Client: What surface of the target does this nanobody cover?

Consultant: A helical face of an AAA domain-containing protein from Aeromonas veronii, plus nearby loops. The structures and binding outcomes are computational estimates, not measurements.

Client: Here are the sequences, numbered sequentially rather than by an antibody scheme.

Target: LDLWGQIHSSAEFVWGPSCWHDIRGPVEGKHFVPKQALHVLKMLEDYLQHHETLPDVYIITPFKQIKKELQSYLKKALSSHEKLGTPLQEWLTHRIGTVHTFQGQEEKNVILVLGLSIDKSGAANWASSKPNLLNVALTRAQKRVYIVGCKETWGSLPFFSDALKDLESKPVVQANRAISLPSMQGDTYLKVPSYS

Starting nanobody: QVQLVESGGGLVQPGGSLRLSCAASGFHLFLFDASWVRQAPGEGFEWVSSIDDDGNIYDGDSAKGRFTTSRDDAKNTLYLQMSNLQPEDTGVYYCATLSLFSPDPEYASWGQGTQVTVSS

Backbone model:
């Protein structure tokens, strides 16, 4: 019995459908939220549990500081993968950038890393003065988009409010609820291979 | 090479203790929800306990204060300390890491299991 083969045959994609991951935390520097970088790392390492190469994805951010910090963070964290089938430095250089980096290019998956905390209304107003940034970032995605950022900071701004409404109407992957735990109050469940 | 390897099982008398280990390689274990699951002969899988990525512990009915789950991030290893073992605890014990992002169980990773036998 190959239970893992049966499980894989039912999957559509490791990160699930497009969604907005509401990840907030302290800002370092002007724009960078380290918890958002940690979340991107979790996505990449979850992918690597099931694949030998890094995914075909563009990681897009409105701020150059976030591009640089994210590249540095992921390089340090992923350097320990001895048989990674992807040249790590080249991947980081070509797959992580600002909106202008990927203008005119497309990819199946896009991760949009927003930055900023709840208290950064000035930078949120700057983002709302650039109405095509979100549209350009979202139109890079051929199949799936994953927004990583604070819903409270960004969700009421033009274009972002439409994205929030659209993504909230779809199933949202619960990062810590992929398996229901039988003894917990009905908020979780355990799915175990039971095929014969 | 993403891999989970359980160890520490064996034969023990009723009332005895065992410590199970699950060594992860190829990824950072602490980033994921991780669970101990067991299967008795001729039966389905039973959830034993879990630790989430924040370090919170959740115990199933079978653990009932007898089993302690922990994780050593430096060793990238999940542990299950079992005490006061009884014959009904006999089975193959697996560790599993769960995808944080997909509800589809096909994105859970499982080890090969380690046998625990409680018999006088």
């Amino acid at each position: 019995l190959d239970l893992w083969g049966q499980i894989h045959s039912s999957a559509e994609f490791v990160w699930g459908p497009s969604c907005w991951h509401d990840i907030r935390g302290p800002v370092e520097g002007k724009h960078f939220v380290p918890k958002q970088a940690l979340h991107v790392l979790k996505m990449l390492e979850d992918y690597l549990q099931h694949h030998e190469t890094l995914p075909d994805v563009y990681i897009i951010t409105p701020f150059k500081q976030i591009k640089k910090e994210l590249q540095s963070y992921l390089k340090k964290a992923l350097s320990s993968h001895e048989k990674l089938g992807t040249p790590l430095q080249e991947w980081l250089t070509h797959r992580i950038g600002t909106v202008h980096t990927f203008q005119g290019q497309e990819e199946k998956n896009v991760i949009l890393v927003l930055g900023l905390s709840i208290d950064k209304s000035g930078a949120a107003n700057w983002a709302s003065s650039k109405p095509n940034l979100l549209n350009v970032a979202l139109t890079r995605a051929q199949k799936r988009v994953y927004i990583v950022g604070c819903k409270e900071t960004w969700g009421s701004l033009p274009f972002f409010s439409d994205a929030l409404k659209d993504l909230e109407s779809k199933p949202v992957v619960q990062a810590n609820r992929a398996i229901s735990l039988p003894s917990m109050q009905g908020d979780t469940y355990l799915k175990v291979p039971s095929y014969s | 090479q993403v891999q989970l390897v359980e160890s520490g099982g064996g034969l023990v008398q009723p009332g005895g203790s065992l410590r199970l280990s699950c060594a992860a390689s190829g990824f950072h274990l602490f980033l994921f929800d991780a669970s101990w699951v067991r299967q008795a002969p001729g039966e389905g899988f039973e959830w034993v306990s879990s630790i989430d990525d924040d370090g919170n512990i959740y115990d199933g009915d079978s653990a009932k204060g007898r089993f302690t789950t922990s994780r050593d991030d430096a060793k990238n290893t999940l542990y299950l300390q079992m005490s006061n073992l009884q014959p009904e605890d006999t089975g193959v014990y697996y560790c599993a890491t769960l995808s944080l992002f997909s509800p589809d169980p096909e994105y859970a990773s499982w080890g090969q299991g380690t046998q625990v036998t409680v018999s006088s």

What happens on changing the binder's leucine 100 to tyrosine and tyrosine 107 to threonine?

Consultant: In CDR3, Leu100 rests against target Lys42, while Tyr107 contacts Ala11, Phe13, Val14 and His50. The design ranks worse, so the start remains the baseline. With no reliable pose, lost aromatic contact is only a possible cause.

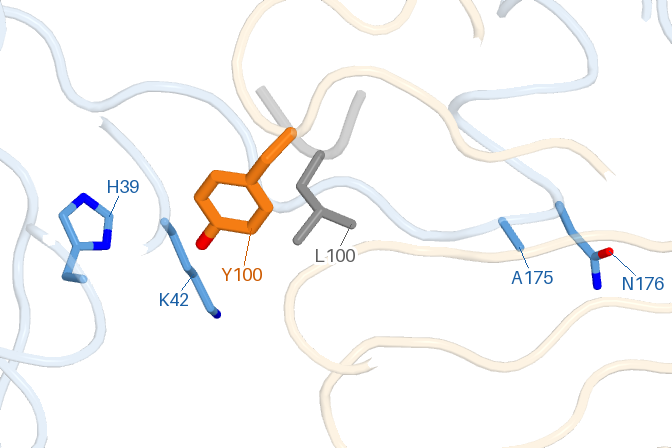
Leucine 100 to tyrosine near target His39 and Lys42, with the old side chain gray, the new orange and target residues blue. Throughout, dashed lines are the polar contacts of just the one model drawn; the description keeps to bonds found in a majority of the models.

Client: And aspartate 53 to asparagine with leucine 98 to valine?

Consultant: Asp53 in CDR2 forms a salt bridge with target Lys42, and Leu98 in CDR3 touches target Ile179. The calculation disfavors the pair. Placement is uncertain, but neutralizing the charge or shortening the leucine could matter.

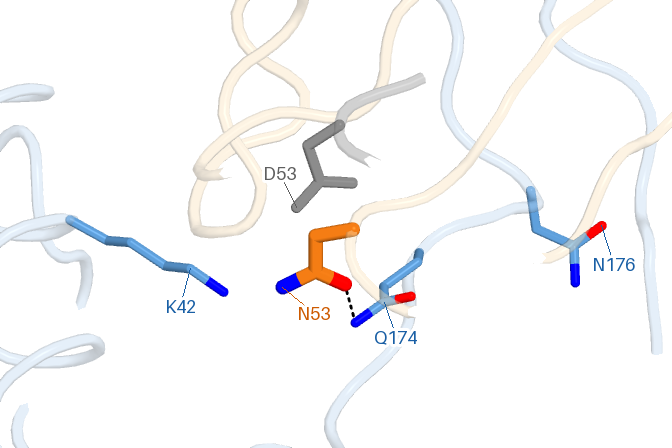
Aspartate 53 to asparagine near target Lys42, Gln174 and Asn176.

Client: What about aspartate 33 to valine?

Consultant: This CDR1 residue only grazes target Ala175. The change is predicted to strengthen binding and becomes the baseline. Valine makes no steady contact, and the binder shifts, losing some contact with target Lys42 and Leu190. Shedding a charge that is costly to bury may help, though the contacts don't explain the gain.

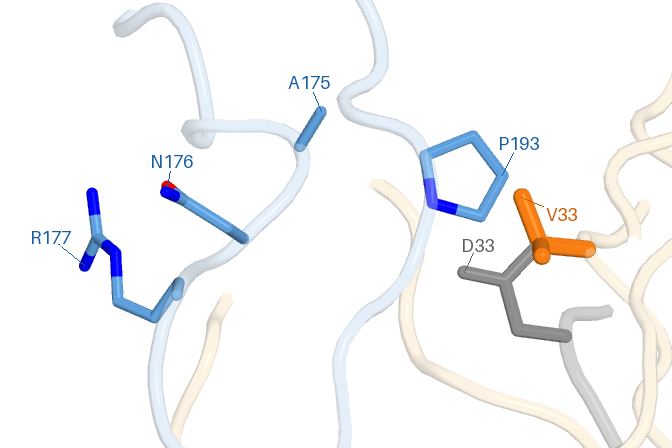
Aspartate 33 to valine near target Ala175, Asn176 and Arg177.

Client: Isoleucine 57 to threonine with aspartate 104 to arginine?

Consultant: Ile57 in CDR2 has no lasting target contact, while Asp104 in CDR3 lies near the target's similarly negative Glu12. This design scores above the baseline and replaces it. Neither new residue holds onto the target, but the pose moves, bringing binder Phe27 against Glu45 and His28 against Ala77. Relieved repulsion is plausible, although neither change is isolated.

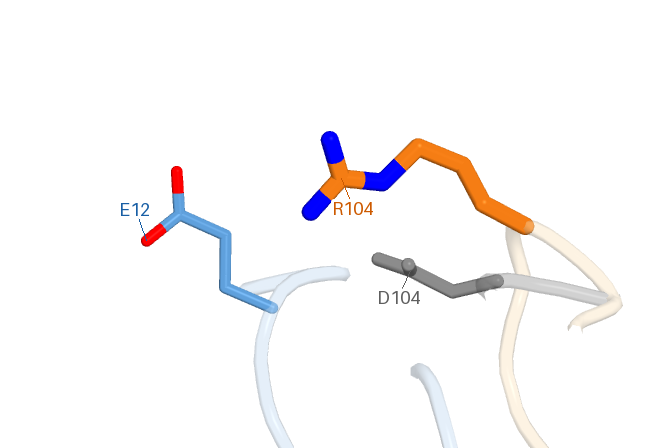
Aspartate 104 to arginine near target Glu12.

Client: How does leucine 31 to isoleucine fare?

Consultant: Leu31 in CDR1 nestles against Leu38, Leu41 and Lys42 on the target helix. The design ranks far worse and has no dependable pose. Isoleucine is equally large and hydrophobic but branches nearer the backbone, so shape probably matters here.

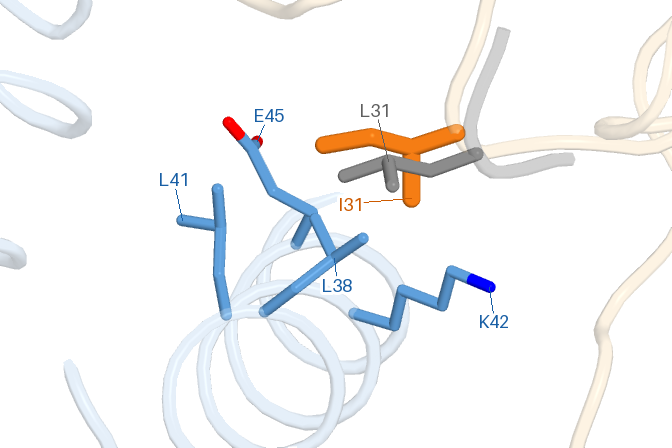
Leucine 31 to isoleucine near target Leu38, Leu41 and Lys42.

Client: Serine 50 to glycine with leucine 100 to tyrosine?

Consultant: Ser50 in CDR2 makes no consistent contact, and Leu100 now just brushes target Lys42, Asp46 and Val173. Predicted binding weakens greatly, and placement is unresolved. Tyrosine may crowd the interface, or glycine may loosen the nanobody's strand.

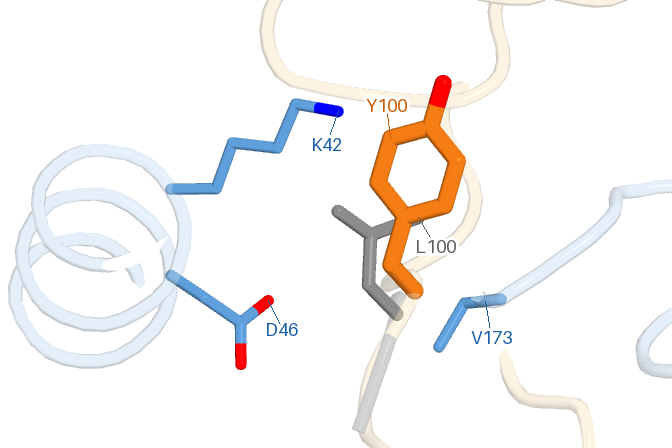
Leucine 100 to tyrosine near target Lys42, Asp46 and Val173.

Client: What does histidine 28 to threonine do?

Consultant: His28 in CDR1 hydrogen-bonds to target Glu45 through backbone and side chain, and lies against Glu45 and Ala77. The design scores below the baseline. Threonine keeps the hydrogen bonds but loses the packing, and binder Gly26 loses its bond to target His81. The ring's surface apparently adds something beyond hydrogen bonding.

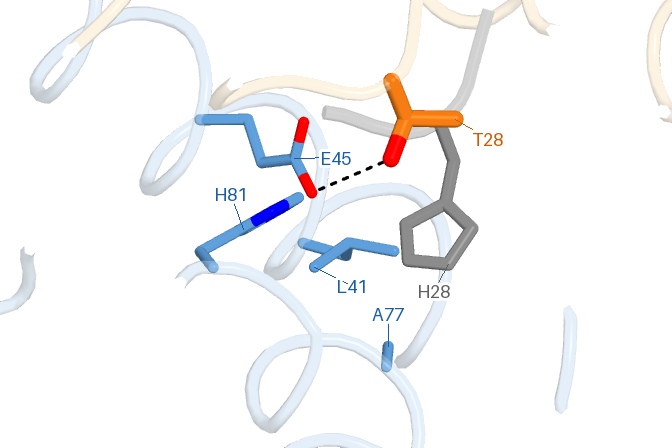
Histidine 28 to threonine near target Glu45, Ala77 and His81.

Client: Threonine 97 to tyrosine with leucine 98 to valine?

Consultant: Thr97 in CDR3 hydrogen-bonds to target Gln49, and Leu98 meets target Ile179. The calculation strongly disfavors this design. No trustworthy pose emerges; tyrosine may be too large for threonine's place, and valine may fall short of Ile179.

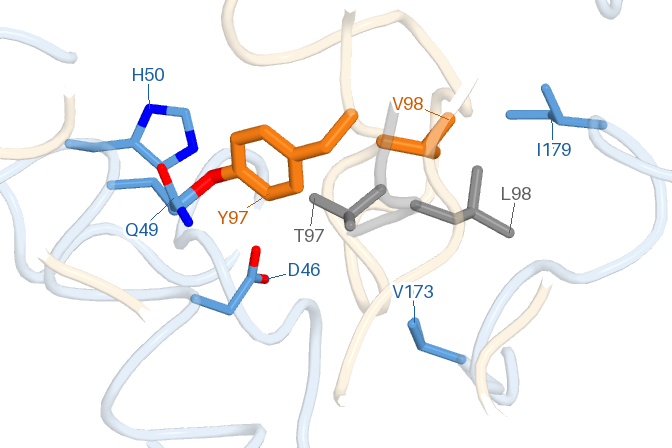
Threonine 97 to tyrosine and leucine 98 to valine near target Gln49, His50 and Ile179.

Client: Histidine 28 to threonine with leucine 100 to proline?

Consultant: His28 engages target Glu45 and Ala77, while Leu100 skims Lys42, Asp46 and Val173. Together the changes rank far worse, without a settled pose. Threonine alone costs less, suggesting that proline adds harm, perhaps by constraining the CDR3 backbone.

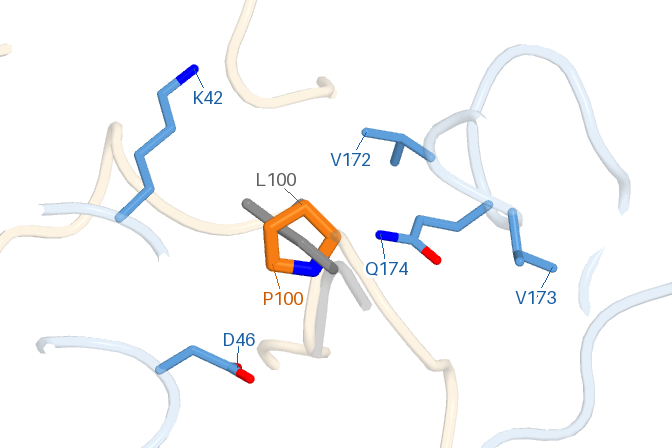
Leucine 100 to proline near target Lys42, Asp46 and Val173.

Client: Leucine 31 to isoleucine with leucine 100 to phenylalanine?

Consultant: Both leucines border target Lys42, Leu31 closely and Leu100 lightly. This is predicted to destabilize the complex greatly, and the pose is uncertain. Isoleucine alone brings a large drop, so phenylalanine's effect is unclear.

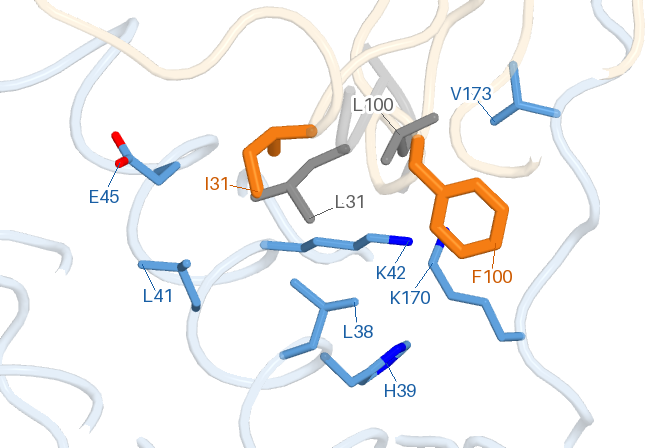
Leucine 31 to isoleucine and leucine 100 to phenylalanine near target Leu38, Leu41, Lys42 and Val173.

Client: Phenylalanine 30 to tyrosine with leucine 31 to glycine?

Consultant: Both CDR1 residues touch target Leu38, and Leu31 also reaches Leu41 and Lys42. The pair scores far below the baseline and cannot be placed reliably. Removing leucine's side chain probably uncovers that patch, though tyrosine could contribute.

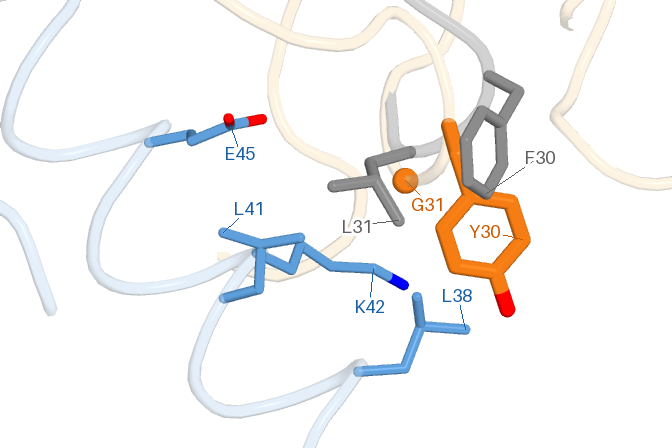
Phenylalanine 30 to tyrosine and leucine 31 to glycine near target Leu38, Leu41 and Lys42.

Client: Phenylalanine 30 to arginine with proline 103 to serine?

Consultant: Phe30 leans on target Leu38, and Pro103 in CDR3 on target Gly16. The calculation favors this design, making it the baseline. Arginine has no steady contact and serine merely grazes target Glu12, but binder Leu98 gains a backbone hydrogen bond to target Gln49. A more flexible CDR3 may settle better, though either change could be responsible.

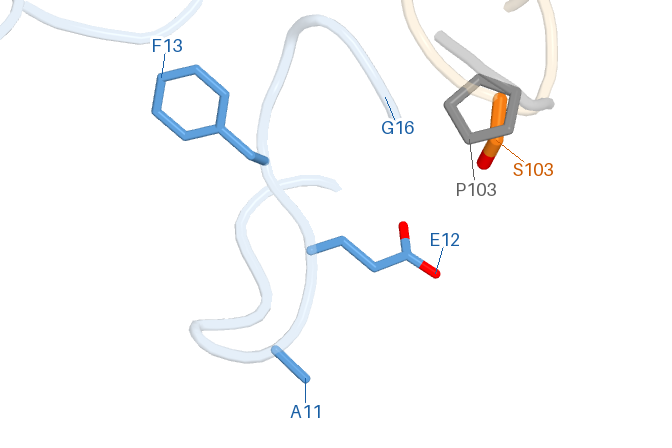
Proline 103 to serine near target Glu12 and Gly16.

Client: Valine 33 to threonine with aspartate 54 to glycine?

Consultant: Neither Val33 nor CDR2's Asp54 regularly touches the target. The design ranks far worse. Threonine meets target Ala175 and glycine stays clear, but the shifted pose separates binder Phe27 from Glu45 and His28 from Ala77. Position 33 may prefer a nonpolar residue, consistent with valine outranking aspartate, or glycine may unsettle CDR2.

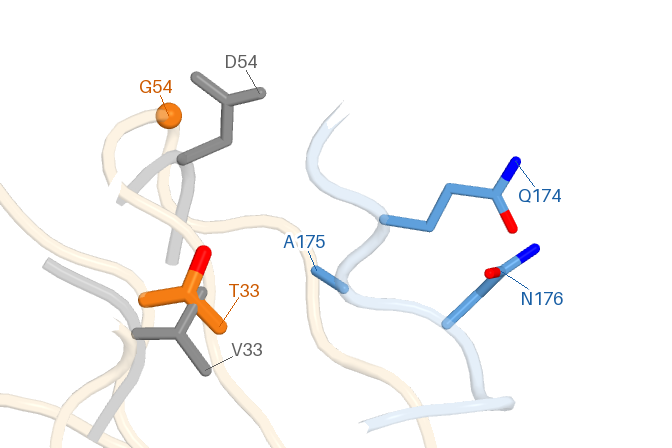
Valine 33 to threonine and aspartate 54 to glycine near target Gln174, Ala175 and Asn176.

Client: Alanine 108 to glycine with serine 109 to proline?

Consultant: At CDR3's end, Ala108 sits against target Gln49 and His50, and Ser109 hydrogen-bonds to Gln49. Binding is predicted to weaken sharply. Glycine loses the contacts, proline touches Gln49 without bonding, and Leu98's bond to it disappears as the binder moves. Dismantling this polar network is the likely cause.

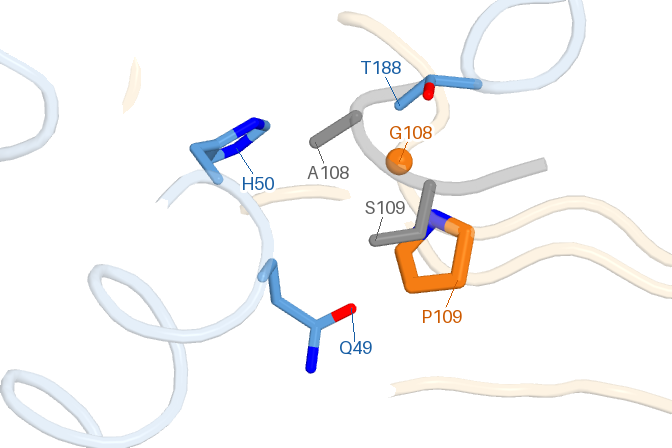
Alanine 108 to glycine and serine 109 to proline near target Gln49 and His50.

Client: Serine 102 to glutamate with tyrosine 107 to serine?

Consultant: Ser102 in CDR3 shares a backbone hydrogen bond with target Val14, and Tyr107 now lies against target Ile179. The design scores below the baseline. In a shifted pose, glutamate forms a salt bridge with target Lys170 and Ser107's backbone bonds to target His50. These apparently don't repay the lost contacts.

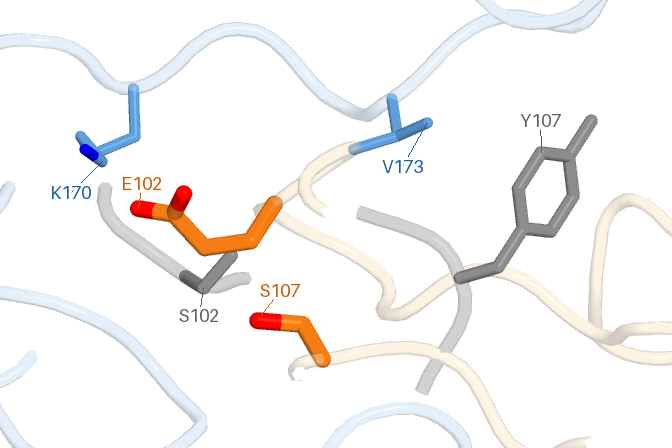
Serine 102 to glutamate and tyrosine 107 to serine near target Lys170 and Val173, with the old binder overlaid on the new pose.

Client: Which design is best overall?

Consultant: The one carrying Arg30, Val33, Thr57, Ser103 and Arg104. It ranks far better than the start, with moderate confidence in its predicted interface.

Final nanobody: QVQLVESGGGLVQPGGSLRLSCAASGFHLRLFVASWVRQAPGEGFEWVSSIDDDGNTYDGDSAKGRFTTSRDDAKNTLYLQMSNLQPEDTGVYYCATLSLFSSRPEYASWGQGTQVTVSS

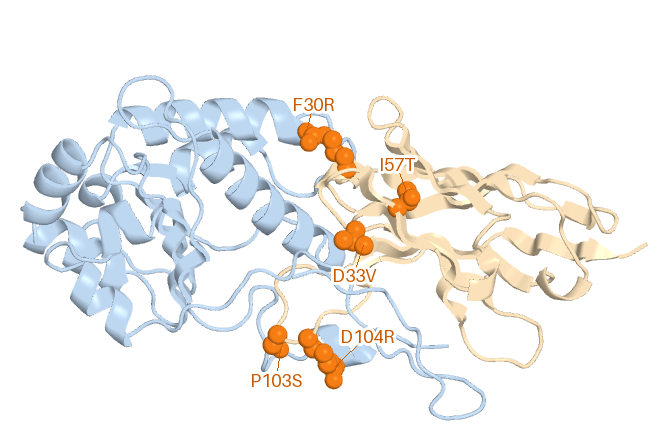
The final complex, target pale blue and binder pale orange, with changed side chains as orange spheres.

Client: What does this target want from a binder?

Consultant: The predictions favor preserving the contacts along its helix. Single changes support leucine at binder position 31, against target Leu38, Leu41 and Lys42, and histidine at 28, against Glu45 and Ala77. They also favor valine over aspartate at 33.

Paired changes suggest, less firmly, keeping small residues at binder positions 97, 108 and 109 around target Gln49, with hydroxyls at 97 and 109. They also point to Asp53 opposite target Lys42, and Leu98 and Tyr107 against target Ile179. Binder Phe101, never varied, lays its ring among target Trp15, His21, His39 and Met43.

On these predictions, avoid negative charge at 104 near target Glu12, reshaping Leu31, and breaking the bonds to Gln49. Be wary of aromatics or proline at 100, though these appear only alongside other changes.